# A nanobody against a Bacteroidales MmcQ/YjbR family DNA-binding protein

The starting design is a 119-residue nanobody that meets this target with all three CDR loops.

Target: MNIEEYRDYCVGLKGAEECFPFGGDTLVYKVLGKMFTYAGLEPRDGRFIANMKCDTEWSAELMERYSGITFGYHSDKKYWITVELESDVPDELIRRLISHSIDEVVKKMPKKAQRLYREM

Starting nanobody: EVQLVESGGGVVQPGGSLRLSCAASGSIGSILMSAWYRQAPGKQRELVALINFFGVIKSADSVKGRFTISRVNAKDTVYLQMNSLRPEDTALYYCYMTFLRDSDSIGYWGQGTLVTVSS

Predicted structure:
């Protein structure tokens, strides 16, 4: 998956809002005001990377199986992972991970917001 | 609560140099972006330079080649190296940082440090 395919997938997701809060070179996607993925528009060392939330047990498995998946940050126990686009990570898995990130973000919202998302 | 502490402002002659620094204390989560803004008397606050999470740097055209933004992530600190200073660079310089806390992007402003370039 290249950066344009990543962008096309993210912008098409239910409730997704695209924004560029950091000078136009960082893609940020939000659902109901919460970030669920972000990526750089410019390659770094020839690589594009995207960050997203992932279930702790699944992220541990993914990092063992794919060199293109690493720890995102020192945020909290609901971890952000880093996925290298155009890597050993299959396109369908990247799509599943982006959609999974929405689910991880929504489940931490108040019940009213969770219901709002489901009924969209 | 994140607090931004700026330093390095002062009075210099045209052609001089200053190095501004901004350190974040109490930071939680990842720094998404760090920036320097400035505001001269009677003017709107304008972006001087930023460095984003991915290391991409953007600078205002008026400072390109003279000012360099850099960061030290281990210290949650951003710098602005200001060279070949001109009287029109006189302004209050503000640090701005955005943090990812859980799924929220939260921005904080420093109180500003004054830079005066006078002949």
């Amino acid at each position: 998956m290249n950066i344009e395919e990543y962008r096309d997938y993210c912008v098409g997701l239910k409730g997704a809002e695209e924004c560029f809060p950091f000078g136009g070179d960082t893609l940020v996607y939000k659902v109901l005001g919460k970030m669920f993925t972000y990526a750089g528009l410019e390659p770094r060392d020839g690589r594009f990377i995207a960050n997203m939330k992932c279930d702790t047990e699944w992220s541990a498995e993914l990092m063992e199986r794919y060199s293109g998946i690493t720890f995102g940050y020192h945020s909290d126990k609901k971890y952000w992972i880093t996925v290298e686009l155009e890597s050993d990570v299959p396109d369908e898995l990247i799509r599943r991970l982006i959609s999974h990130s929405i689910d991880e973000v929504v489940k931490k919202m108040p019940k009213k917001a969770q219901r709002l998302y489901r009924e969209m | 609560e994140v607090q931004l502490v700026e330093s390095g402002g002062g009075v210099v002659q045209p052609g001089g140099s200053l190095r501004l620094s901004c350190a974040a204390s109490g930071s939680i989560g990842s720094i998404l972006m760090s920036a320097w803004y400035r505001q001269a008397p009677g003017k709107q606050r304008e972006l001087v330079a930023l460095i984003n999470f991915f290391g991409v740097i953007k600078s205002a055209d008026s400072v390109k080649g003279r000012f360099t933004i850099s960061r030290v992530n281990a210290k949650d600190t951003v710098y602005l190296q200001m060279n070949s200073l001109r009287p029109e660079d006189t302004a209050l310089y503000y640090c701005y940082m955005t943090f990812l806390r859980d799924s929220d992007s939260i921005g904080y402003w420093g109180q500003g440090t004054l830079v005066t370039v006078s002949s």

Numbering is sequential along each chain, following no antibody scheme. CDR1 lies against target Phe22, Met35, Tyr38 and Tyr73. CDR2 covers the strand from Tyr38 to Gly40 and reaches Asp25 and Arg44, while CDR3 meets Lys34, Lys53 and Trp80. Every structure and binding effect here is a computational prediction, not a measurement.

Substitutions are always in the nanobody, and the residues they touch belong to the target. Each design is built on and compared with the best so far, the working design.

## Design 1

Q: Ser30 in CDR1 rests against target Tyr73. What does S30T do?

A: Predicted binding is greatly improved, and S30T is kept. Thr30 hydrogen-bonds to the Tyr73 backbone and packs on His74. Its extra methyl probably adds contact and orients the hydroxyl while staying compact.

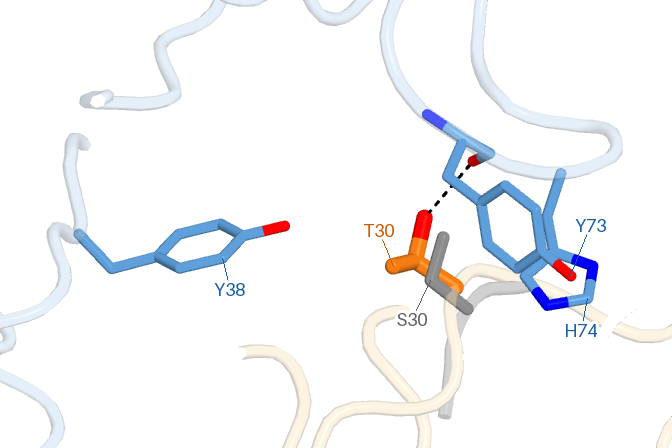
S30T beside target Tyr38, Tyr73 and His74, with old side chains gray, new ones orange and target residues blue. Each close-up shows one of several predicted models, with close polar atoms joined by dashes; a bond that most other predictions lack is treated as absent in the text.

## Design 2

Q: Nanobody Leu32, in CDR1, touches target Phe22, Met35 and Tyr38. How does L32V fare?

A: The modelled interface deteriorates sharply. Val32 reaches only Phe22, so it is probably too short to span this hydrophobic patch.

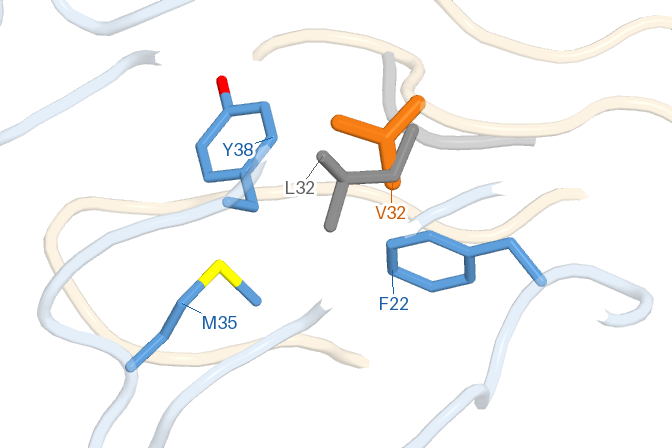
L32V with target Phe22, Met35 and Tyr38.

## Design 3

Q: In CDR3, Leu100 packs against target Met35, Tyr38 and Trp80. Asp102 pairs with Lys53 and makes backbone hydrogen bonds to Asp76 and Trp80. What follows from L100R with D102I?

A: The pair is predicted to destabilize the complex severely, and no reliable pose emerges. Placing a charge among hydrophobic groups and removing a salt bridge could each contribute.

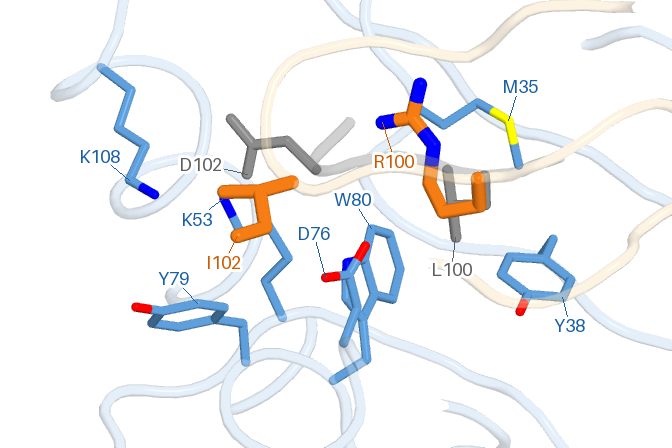
L100R and D102I overlaid on the earlier pose, near target Met35, Tyr38, Lys53 and Trp80.

## Design 4

Q: Thr30 contacts target Tyr73 and His74, and the backbone of Gly55 in CDR2 hydrogen-bonds to Arg44. What about T30Y with G55E?

A: Predicted binding is much reduced. Tyr30 lies against Tyr38 and Tyr73 without threonine's hydrogen bond, Glu55 gains a salt bridge to Arg44, and nanobody Leu50 leaves target Gly23. Either larger side chain may shift the loops.

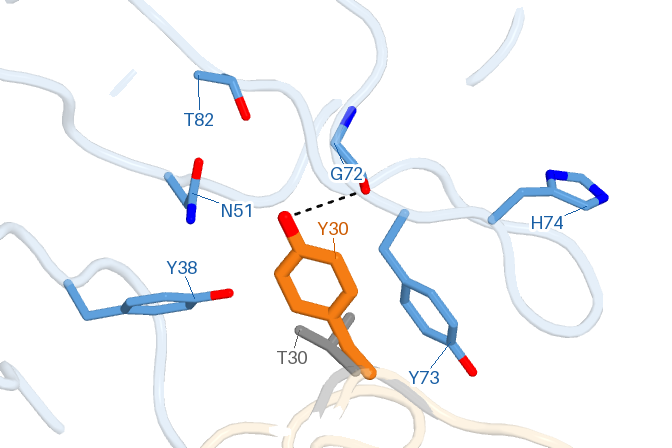
T30Y among target Tyr38, Tyr73 and His74.

## Design 5

Q: Thr30 bonds to the target's Tyr73 backbone, and Leu100 sits on Met35, Tyr38 and Trp80. What do T30V and L100H do together?

A: Predicted binding is essentially unchanged, so neither is kept. Val30 only packs on Tyr73. His100 retains leucine's partners, reaches Tyr73 and hydrogen-bonds to Tyr38. Both may simply fit, or a gain may offset a loss.

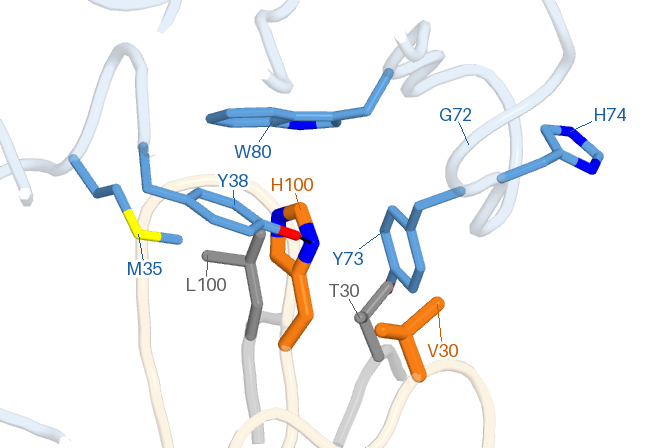
T30V and L100H with target Met35, Tyr38, Tyr73 and Trp80.

## Design 6

Q: How does T30L alone compare with threonine, which engages target Tyr73 and His74?

A: It is predicted to destabilize the complex strongly. Leu30 touches Tyr73 but loses the hydrogen bond and His74. Valine lost these too in a tolerated pair, so leucine's bulk is the likelier problem.

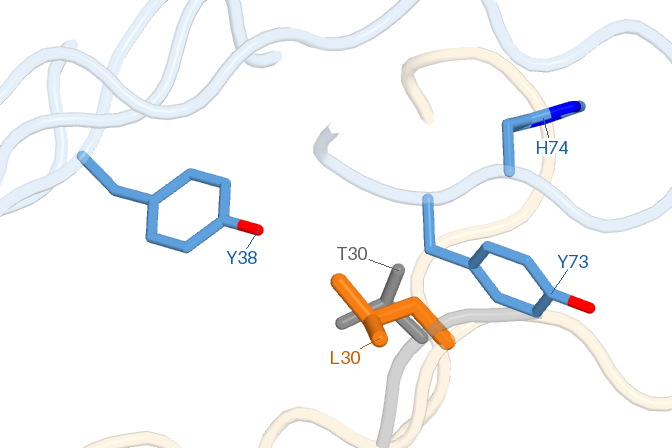
T30L near target Tyr38, Tyr73 and His74.

## Design 7

Q: Gly55 bonds through its backbone to target Arg44, and Asp104 in CDR3 packs and forms a salt bridge with Lys34. What comes of G55N with D104T?

A: Predicted binding is sharply reduced. The nanobody cannot be placed with confidence, so contacts offer no explanation and neither substitution can be singled out.

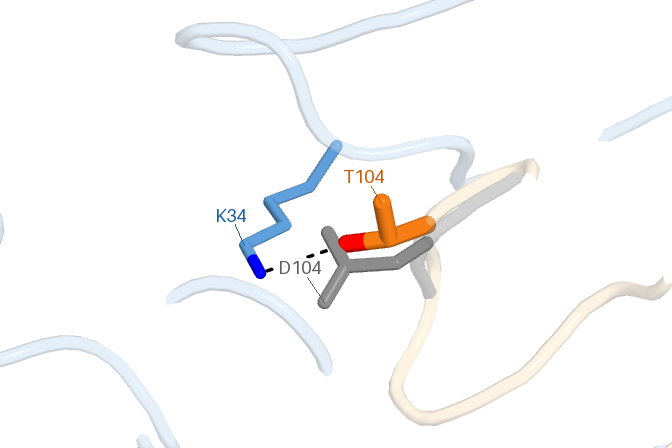
D104T beside target Lys34.

## Design 8

Q: Gly55 meets target Arg44, and Thr98 in CDR3 lies against Phe22. What is the effect of G55A with T98N?

A: The modelled interface improves, and both join the working design. Asn98 still touches Phe22, Ala55 has no consistent partner, and nanobody Leu50 loses target Gly23. These contacts do not explain the gain.

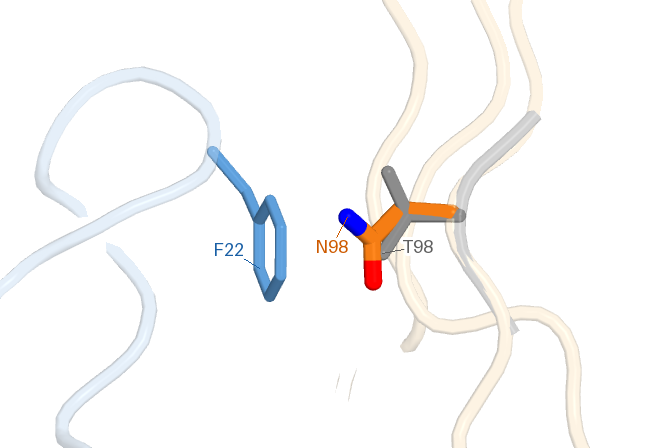
T98N beside target Phe22.

## Design 9

Q: Nanobody Leu32 spans target Phe22, Met35 and Tyr38. Ser103 in CDR3 touches Lys34 and Val105 and hydrogen-bonds to Lys53 and the Met35 backbone. How do L32I and S103D fare?

A: The modelled interface deteriorates greatly. Ile32 misses Met35. Asp103 keeps the backbone bond and pairs with Lys53 but leaves Val105, while nanobody Asp102 loses its own Lys53 pairing. The salt bridge seems merely to move, as packing suffers.

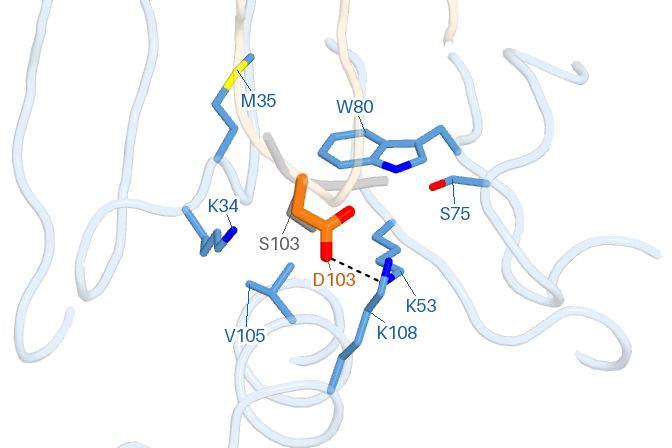
S103D with target Lys34, Met35, Lys53 and Val105.

## Design 10

Q: Thr30 hydrogen-bonds to target Tyr73 and His74, and Phe53 in CDR2 packs on Tyr38. What happens with T30A and F53P?

A: Predicted binding stays about level, and the working design stands. Ala30 touches Tyr73, and Pro53 contacts Phe22, Thr26 and Tyr38. This broader packing may compensate for lost polar contacts, including nanobody Asn52's bond to target Thr26.

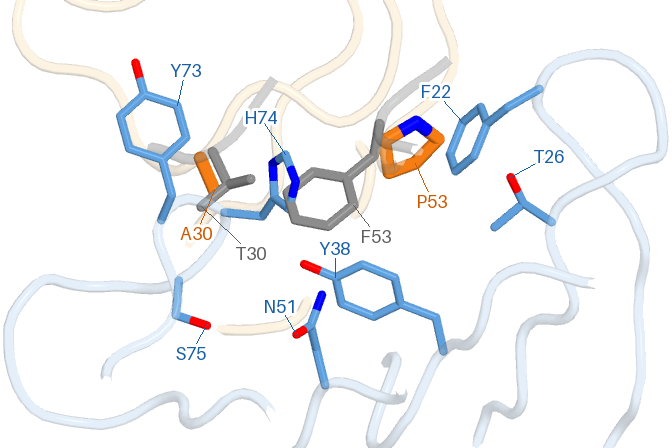
T30A and F53P with target Phe22, Thr26, Tyr38 and Tyr73.

## Design 11

Q: Met33 in CDR1 touches target Phe22, and Phe54 in CDR2 covers Tyr38, Ala39, Gly40 and Ile49. What about M33Y with F54Y?

A: Predicted binding is heavily reduced. Tyr33 stays on Phe22. Tyr54 hydrogen-bonds to the backbones of Asp25, Leu41 and Glu42 but leaves Tyr38, Ala39 and Ile49. Its hydroxyl may pull the ring from its hydrophobic seat, though M33Y could share responsibility.

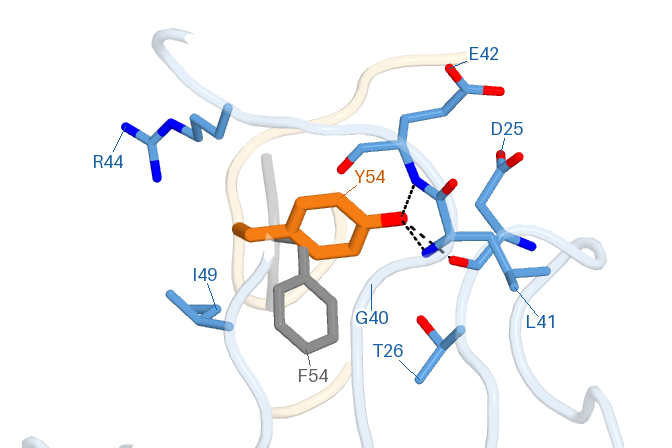
F54Y with target Asp25, Gly40, Leu41, Glu42 and Ile49.

## Design 12

Q: Leu100 contacts target Met35, Tyr38 and Trp80, while Asp102 pairs with Lys53 and bonds through its backbone to Trp80. What do L100V and D102N do?

A: They are predicted to destabilize the complex substantially. Val100 falls short of Trp80, and uncharged Asn102 only grazes Lys34 and Asp76. Lost reach, lost charge or both could be responsible.

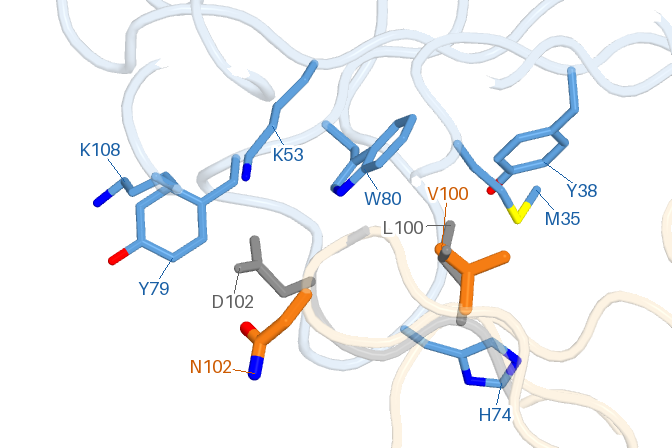
L100V and D102N near target Met35, Tyr38, Lys53 and Trp80.

## Design 13

Q: Val56 in CDR2 rests on target Asp25, and Asp104 pairs with Lys34. What results from V56G with D104W?

A: Predicted binding is improved, and both are carried forward. Trp104 packs on Gly33 and Lys34, while Gly56 only brushes Asp25 and Arg44. Nanobody Asn52 gains hydrogen bonds to target Asp25 and the Phe22 backbone, and Leu50 regains Gly23. Broader packing and a closer CDR2 may outweigh the salt bridges lost to Asp25, Lys34 and Lys53.

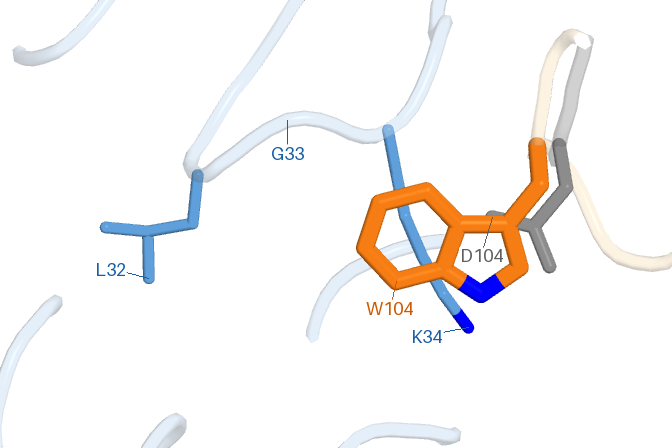
D104W with target Leu32, Gly33 and Lys34.

## Design 14

Q: Thr30 engages target Tyr73 and His74, and Phe53 now touches Tyr38, Asn51 and Tyr73. How do T30V and F53Y compare?

A: The modelled interface is about as good as before, and neither is adopted. Val30 packs on His74. Tyr53 keeps Tyr38 and hydrogen-bonds to Asn51, perhaps balancing the bond lost at position 30.

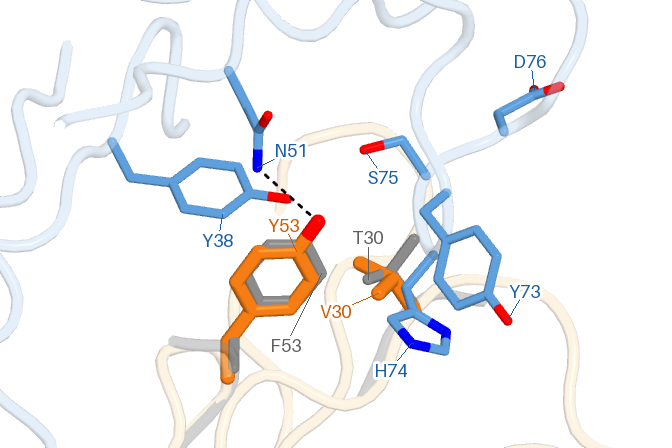
T30V and F53Y with target Tyr38, Asn51, Tyr73 and His74.

## Design 15

Q: Leu50 in CDR2 lies on target Phe22 and Gly23. What does L50S do?

A: Predicted binding is reduced. Ser50 makes no lasting contact, nanobody Asn52 loses its bond to target Phe22, and Phe54 leaves Thr26. Leucine probably helps seat the surrounding loop.

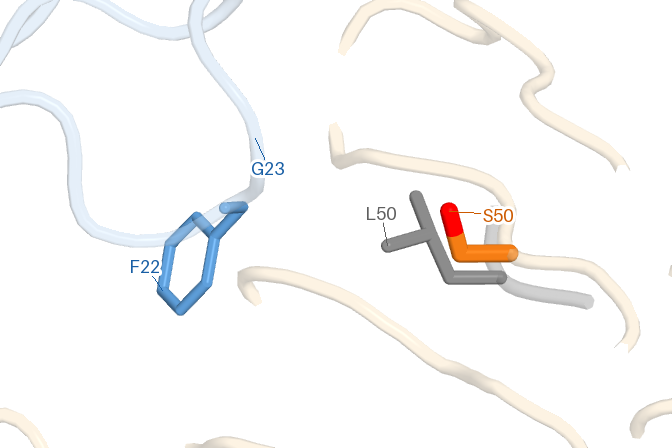
L50S near target Phe22 and Gly23.

## Design 16

Q: Leu100 still packs on target Met35, Tyr38 and Trp80. What follows from L100K alone?

A: The modelled interface deteriorates drastically, leaving no dependable pose. Together with the earlier arginine and histidine designs, this suggests that the site accepts a largely neutral ring but resists a full positive charge.

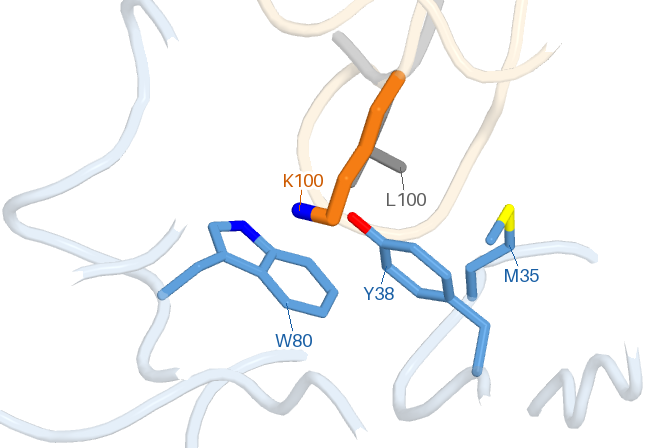
L100K overlaid on the earlier pose, with target Met35, Tyr38 and Trp80.

## What the target wants

Design 13 is the best overall, carrying S30T, G55A, V56G, T98N and D104W. Its modelled interface is confident, and predicted binding is greatly improved over the start.

Final nanobody: EVQLVESGGGVVQPGGSLRLSCAASGSIGTILMSAWYRQAPGKQRELVALINFFAGIKSADSVKGRFTISRVNAKDTVYLQMNSLRPEDTALYYCYMNFLRDSWSIGYWGQGTLVTVSS

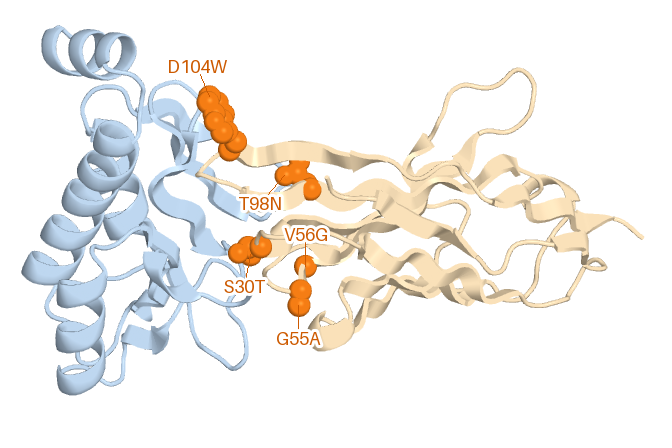
The final complex, with the target pale blue, the nanobody pale orange and side chains that differ from the start as orange spheres.

The predictions favor hydrophobic coverage of target Phe22, Met35, Tyr38 and Trp80, supplied by leucines at nanobody positions 32, 50 and 100. Phe54 covers the target's Tyr38 strand and Ile49, while Asn52 and Ser103 add hydrogen bonds.

Beside target Tyr73 and His74, position 30 favors compact threonine. Valine and alanine there, proline and tyrosine at 53, and histidine at 100 are tolerated within pairs. Ala55 with Asn98, and Gly56 with Trp104, are favored as pairs, with individual contributions unresolved.

The predictions argue against bulk at 30, shorter side chains at 32 or 50, and positive charge at 100. Replacing Phe54, Asp102 or Ser103 looks risky, though each changes only alongside another substitution. New salt bridges or hydrogen bonds appear to be poor compensation for disturbed hydrophobic packing.